Q: The target is a Dabb family protein from Geodermatophilaceae: MIMHLVTFTWRPDVTNDDVVAVIEGLTSLPAQIPELLSYSFGPDLGLREGNADFAVAAALDSPESLPAYLDHPEHVRILKEFIAPLVASRQAVQIDIPADTAI

The starting design is a 71-residue minibinder: MSLFEEAFRLLREIARTEDPEAFEERAERMRRLLEEIERSIEESPDMEEARRAYLPIRQLLEQWIRQMRRR

Structure prediction before any mutation:
Amino acid sequence: MIMHLVTFTWRPDVTNDDVVAVIEGLTSLPAQIPELLSYSFGPDLGLREGNADFAVAAALDSPESLPAYLDHPEHVRILKEFIAPLVASRQAVQIDIPADTAI
Amino acid sequence: MSLFEEAFRLLREIARTEDPEAFEERAERMRRLLEEIERSIEESPDMEEARRAYLPIRQLLEQWIRQMRRR
């Protein structure tokens, strides 16, 4: 099982309303992408200085399943229309996690 | 159609609210709306996917409202 982790740092002019549109879009994806074993996302909690602004965490059964998420037409649309215009920087990693991980 | 469409419309209204008293009134409306959605989900056996999604969505909306309040 893998975890696909992404963080975003927003451009300085991004508003609370811009982020609401991202949240609404991402909320719709688990129902459309059965390969998502878990899907969590949201704004940074502000617990430390220097953190990114927003994170997405997606669990999938294998690296071979990742394209079913990344290339899904609705994921591509949401990324292009709502997320990409807001992003100053992006970091991403995929890690192995135990298949019995509670997610 | 998203079961939470009205909730996201209200969230946008909250995000645009600068007056603290109006903000808290709209946050309270959100709590009531989410309770109504929860009841609707519990009364509809064909909404199993929405039932599984309800708690994570509620927590996310409440978290974002808390963070906007700090601003």

Where do they meet?

A: The site spans a target helix that includes V20, I23, E24 and T27, a strand carrying F41 and P43, and a loop with D44 and L45. The binder's first helix lays F8, L11 and A15 on the target helix, while its R12 and R16 form salt bridges with target E24 and D17. Its third helix reaches across to the strand and loop. All structures and effects here come from computation, with no experimental measurement.

Q: What happens with L11->F in the first helix and Q63->W in the third?

A: The mutant scores far below the starting design, which remains the current lead. Binder L11 rested on target V20, and Q63 hydrogen-bonded to the backbone of target P43. The larger rings may not fit, but the mutant cannot be placed reliably, and neither substitution can be singled out.

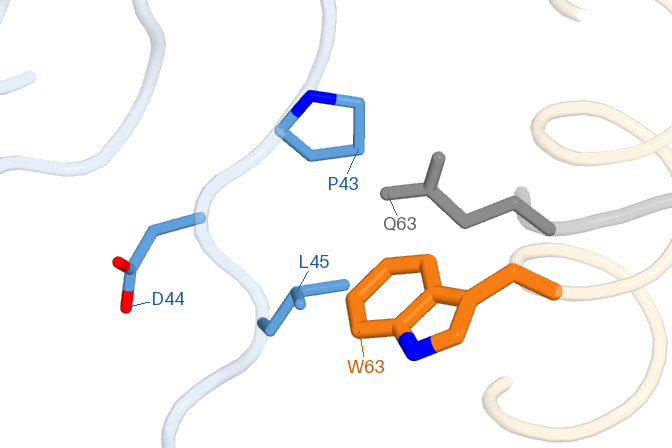
Q63->W is shown near target P43, D44 and L45, with the old side chain gray, the new one orange and target residues blue. Here and below, any dashes link polar atoms that lie close in one sampled model; a bond that most other predictions lack is treated as absent in the text.

Q: And W64->L, in the third helix?

A: It scores about level with the current lead and is not kept. Tryptophan covered target N16, V19, I23 and P43, whereas leucine reaches only N16. The binder shifts, bringing its A53 onto target T27 and its L60 onto target V20, which may offset the loss.

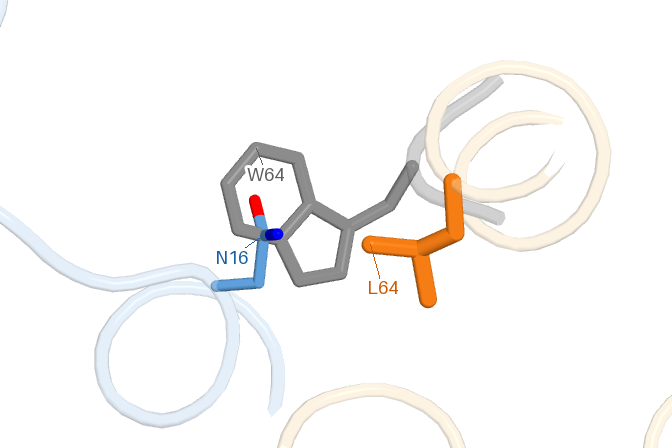
W64->L is shown beside target N16, with the old binder overlaid on the new pose.

Q: What about E49->V with Q63->M, along the same helix?

A: Again the score is about level, and the current lead stays. Binder position 49 trades a faint touch on target A31 for one on T27. Methionine gives up the backbone hydrogen bond, but binder Q59 settles onto target P43 and L45, perhaps compensating.

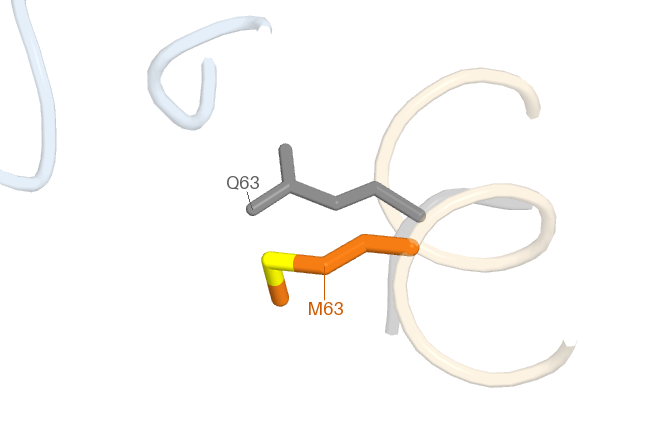
Q63->M is shown with the old binder overlaid on the new pose and no target residue close enough to draw.

Q: What does R31->E do in the second helix?

A: It scores above the current lead and takes its place. Neither side chain has a lasting target contact, yet binder A53, P56 and Q59 gain packing on target T27, G42 and P43, respectively. The charge reversal may act indirectly on how the binder sits.

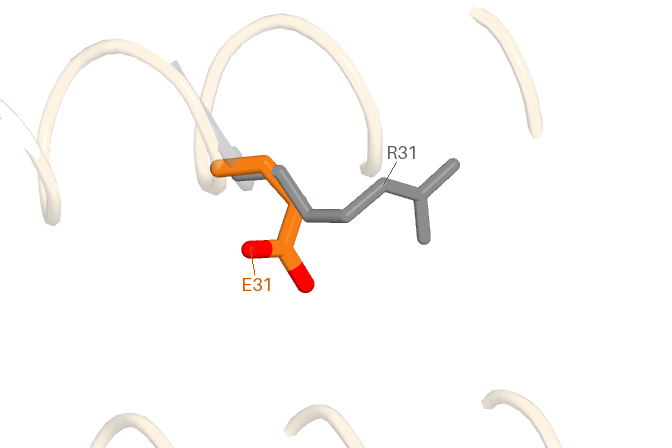
R31->E is shown with the old binder overlaid on the new pose and no target residue in range.

Q: How do F8->W and I14->V fare in the first helix?

A: Together they score above the current lead, and both carry forward. Phenylalanine lay on target I23 and E24, and the broader tryptophan also reaches V20 and T27. Binder R52 gains a hydrogen bond to the target T27 backbone. Binder position 14 stays off the interface, though it could share the credit.

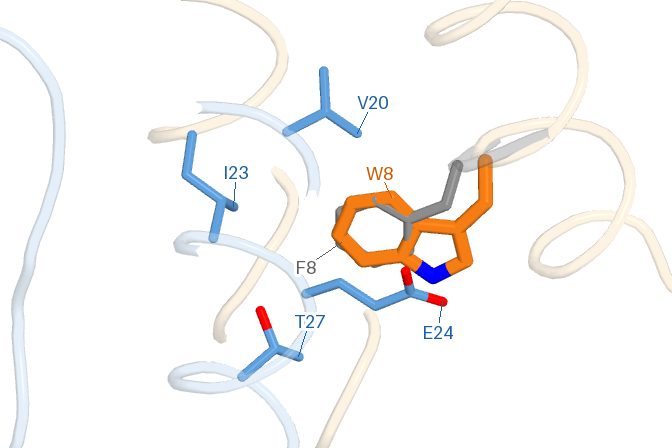
F8->W is shown against target V20, I23, E24 and T27.

Q: And F4->L, W8->F and I37->V, across the first two helices?

A: This mutant scores above the current lead and replaces it. The restored F8 covers just target I23 and E24, binder position 4 still only grazes target T27, and position 37 has no stable contact. Binder Q63 gains packing on target P43 and a hydrogen bond to the D44 backbone. Tryptophan's extra reach seems dispensable in this combination.

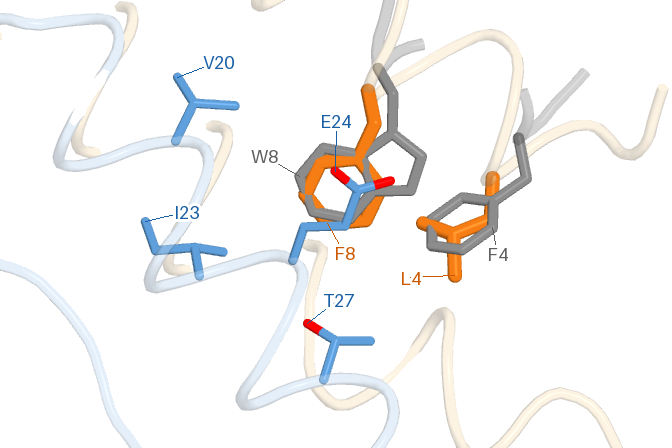
W8->F and F4->L are shown with target V20, I23, E24 and T27.

Q: What comes of R9->E in the first helix, with Q59->T and Q67->T in the third?

A: The trio scores above the current lead, so all three are kept. Threonine 59 lies on target P43 and L45 as glutamine did. Binder position 9 stays clear of the target, position 67 loses a faint touch on target N16, and binder Q63 stops packing on P43. These contacts do not explain the gain.

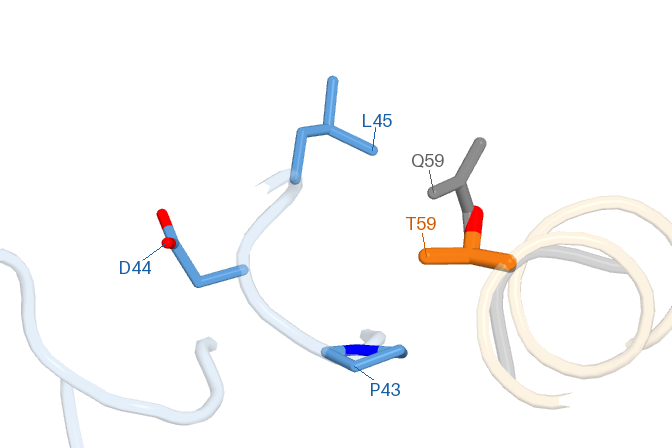
Q59->T is shown beside target P43, D44 and L45.

Q: What about R52->L and P56->L in the third helix?

A: They score far below the current lead and are dropped. Position 52 loses target P30 and position 56 loses target G42, while binder A53 and T59 lose their packing too. Leucine may be too bulky where compact proline lay against a glycine, although the arginine's removal could also be responsible.

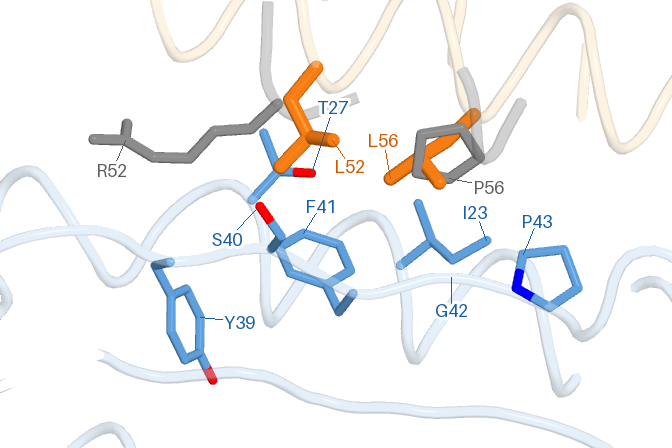
P56->L and R52->L are shown with target I23, T27 and Y39 through P43.

Q: And F8->L with E49->I?

A: The pair scores far below the current lead. Leucine 8 keeps target E24 but loses I23, and isoleucine 49 only brushes target T27, where glutamate had come to rest. Thinner packing on the target helix is a plausible cause.

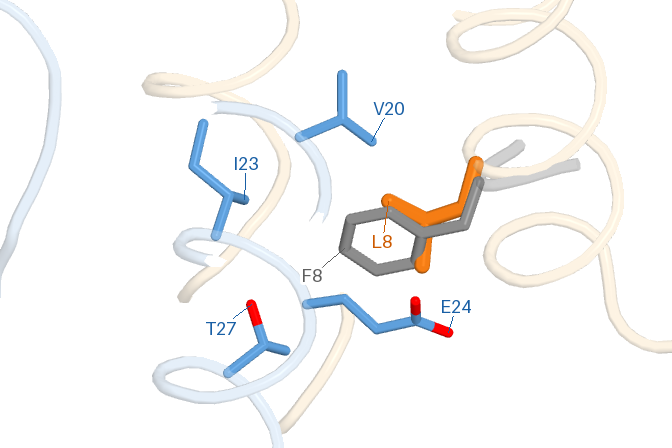
F8->L is shown against target V20, I23, E24 and T27.

Q: What does E49->R do by itself?

A: It scores below the current lead. Both side chains lean on target T27, so the contacts offer no explanation. Arginine's positive charge or greater length may suit this spot less well.

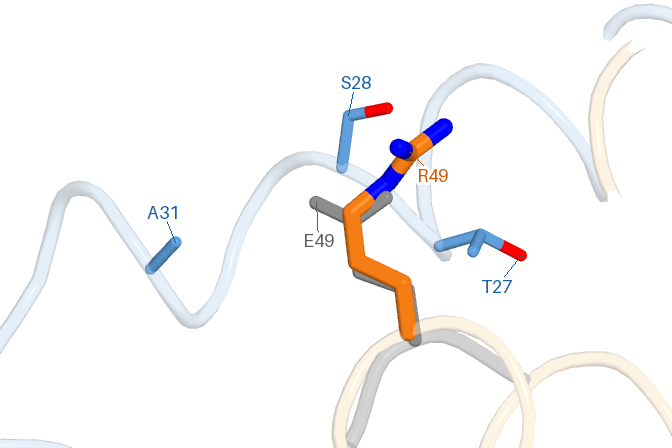
E49->R is shown near target T27, S28 and A31.

Q: How about A15->N in the first helix, with E49->Y?

A: That scores far below the current lead. Alanine sat against target N16 and D17. Asparagine hydrogen-bonds to both, but binder W64 loses its own bond to N16, while tyrosine 49 stays on target T27. New hydrogen bonds need not pay if they displace another, though either substitution could be the cause.

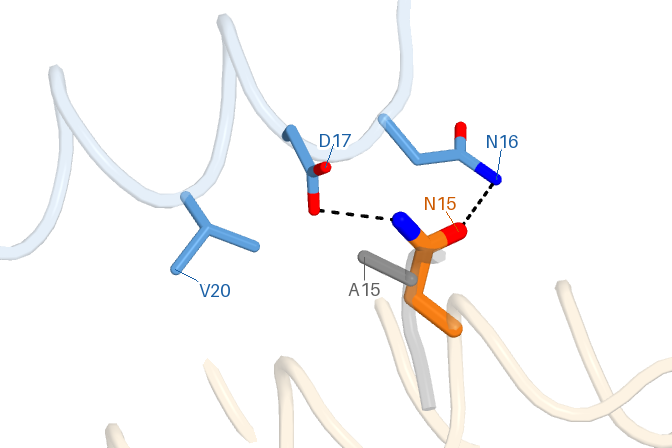
A15->N is shown beside target N16, D17 and V20.

Q: And E49->Q with A53->F, a helical turn apart?

A: This mutant also scores far below the current lead. Glutamine 49 merely skims target T27 and S28, while phenylalanine 53 takes over alanine's contact with T27. The ring may crowd a place that a methyl group filled adequately, but its effect is not isolated.

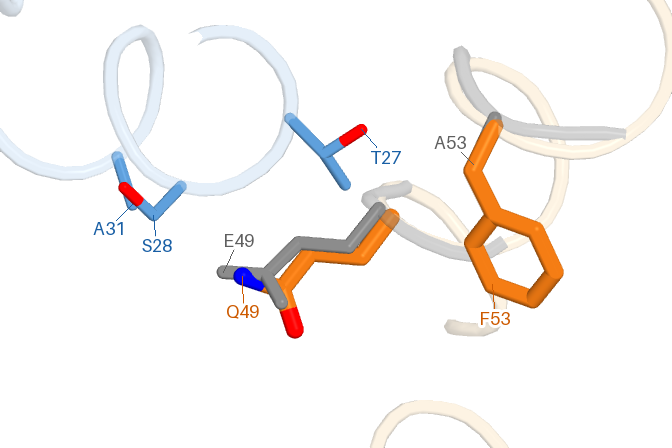
E49->Q and A53->F are shown near target T27, S28 and A31.

Q: What happens with F8->R and R12->N?

A: The score falls far below the current lead's. Binder F8 covered target I23 and E24, and binder R12 lay on target V20 while pairing with E24. No dependable pose emerges for the mutant, possibly because it removes a hydrophobic ring and a salt bridge at once.

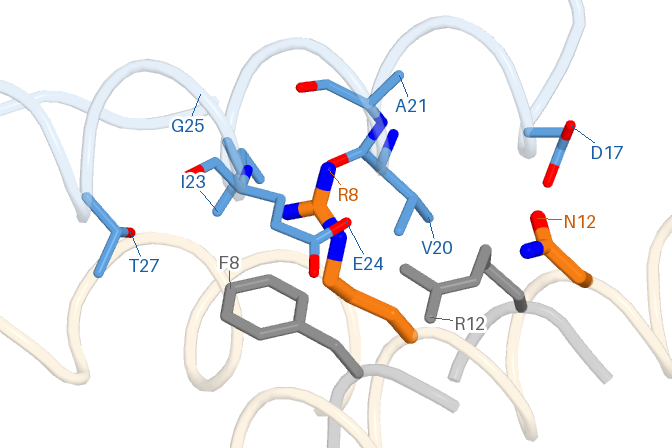
F8->R and R12->N are overlaid on the earlier pose, near target V20, I23, E24 and T27.

Q: What about F8->L with L11->Y?

A: They score far below the current lead. Position 8 moves from target I23 and E24 to V20, and position 11 moves from V20 to hydrogen-bond with target N16. Despite new contacts elsewhere, binder R12 loses its packing and salt bridge, suggesting that the first helix has slid out of a favorable position.

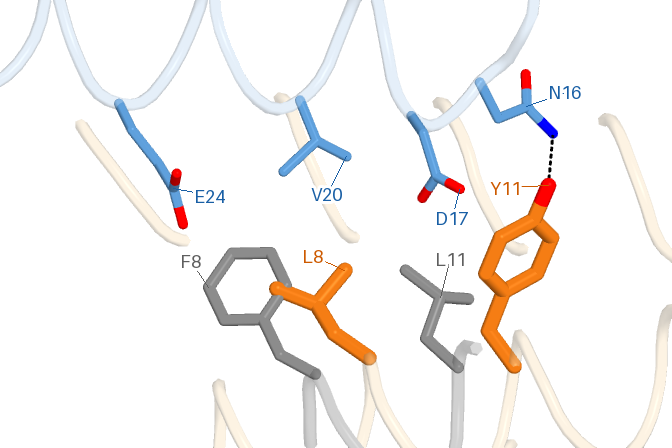
F8->L and L11->Y are shown with target N16, D17, V20 and E24, the old binder overlaid on the new pose.

Q: And F8->S, R52->I and T59->M together?

A: The combination scores below the current lead. Serine 8 hardly reaches target E24, isoleucine 52 adds target T27 to P30 and F41, and methionine 59 keeps threonine's partners. Binder R12 gains a salt bridge to target D17, but binder Q63 loses its bond to target D44. The gains may only partly cover for that bond and the missing ring.

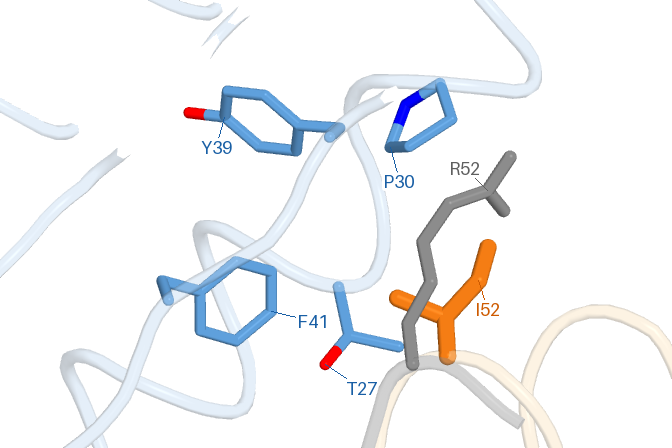
R52->I is shown with target T27, P30, Y39 and F41.

Q: How do R52->E, Q63->K and W64->L fare?

A: They score below the current lead. Glutamate 52 loses target F41, and leucine 64 loses target V20 and the hydrogen bond to N16. Lysine 63 preserves the bond to the target D44 backbone, while binder L60 comes off target P43. Reduced packing probably contributes.

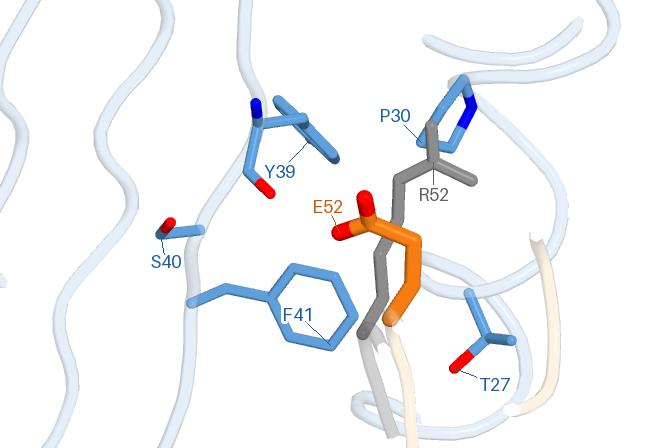
R52->E is shown with target T27, P30 and Y39 through F41.

Q: What about R12->K with E49->L?

A: This pair scores far below the current lead. Lysine retains both the packing on target V20 and the salt bridge with E24, and leucine still meets target T27. The contacts leave the drop unexplained.

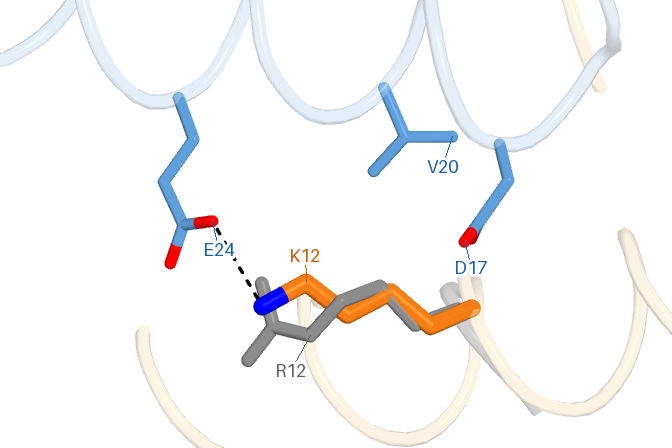
R12->K is shown beside target D17, V20 and E24.

Q: What does T59->S do?

A: It scores about even with the current lead, and threonine stays. Serine, a methyl group smaller, holds target P43 but lets go of L45, so that contact appears to matter little.

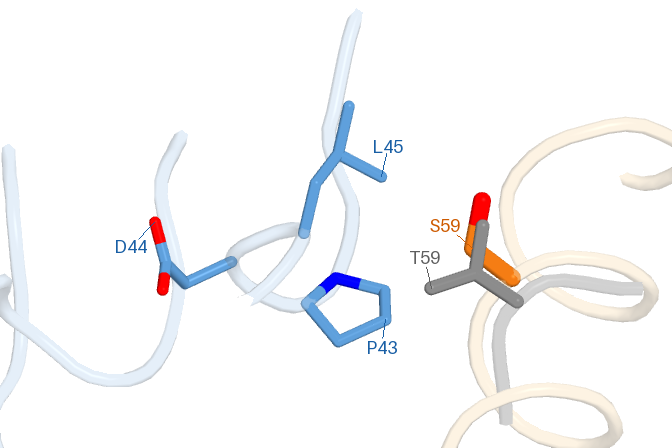
T59->S is shown near target P43, D44 and L45.

Q: And T59->L?

A: Leucine scores below the current lead. It touches target P43 and L45 just as threonine does. Given serine's result, a small polar side chain seems to suit this spot better than a larger hydrophobic one.

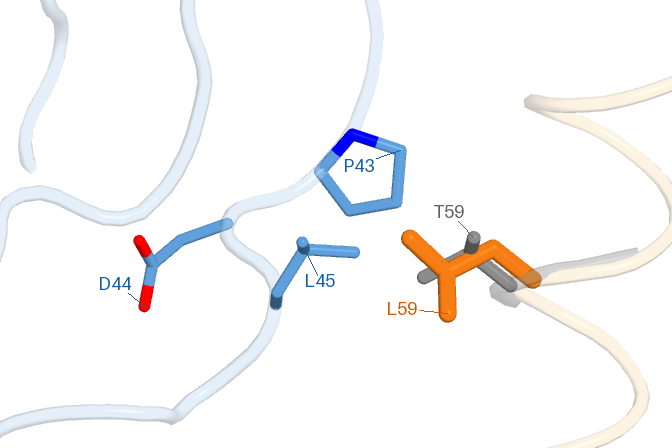
T59->L is shown near target P43, D44 and L45.

Q: Which design is best overall?

A: The one carrying F4->L, R9->E, I14->V, R31->E, I37->V, Q59->T and Q67->T scores far above the start and has a confidently predicted interface. Its sequence is: MSLLEEAFELLREVARTEDPEAFEERAERMERLLEEVERSIEESPDMEEARRAYLPIRTLLEQWIRTMRRR

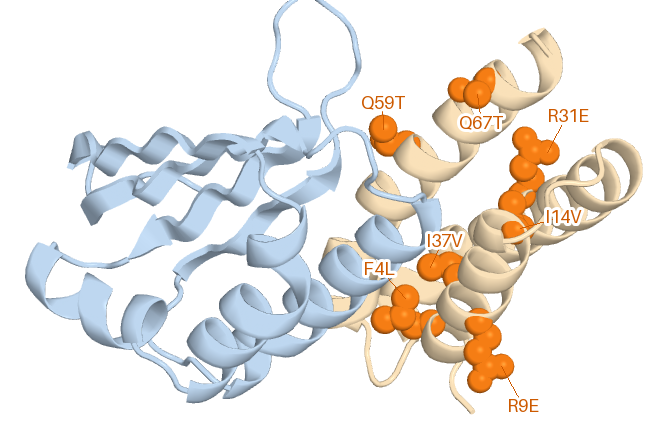
The final complex is shown with the target pale blue, the binder pale orange and side chains that differ from the start as orange spheres.

Q: So what does this target want from a binder?

A: The predictions favor a first helix with an aromatic residue at 8 over target I23 and E24, leucine at 11 on target V20, alanine at 15, and arginines at 12 and 16 pairing with target E24 and D17.

In the third helix, they favor glutamate at 49 and alanine at 53 on target T27, arginine at 52 and proline at 56 on target F41, and threonine or serine at 59 by target P43. Binder L60 adds hydrophobic packing, while Q63 and W64 hydrogen-bond to target D44 and N16. Away from the interface, glutamate is preferred to arginine at binder position 31.

They disfavor arginine at 49 and leucine at 59. Extra bulk at 11, 15, 53 or 56 and loss of the ring at 8 also look best avoided, though that evidence comes only from combined substitutions.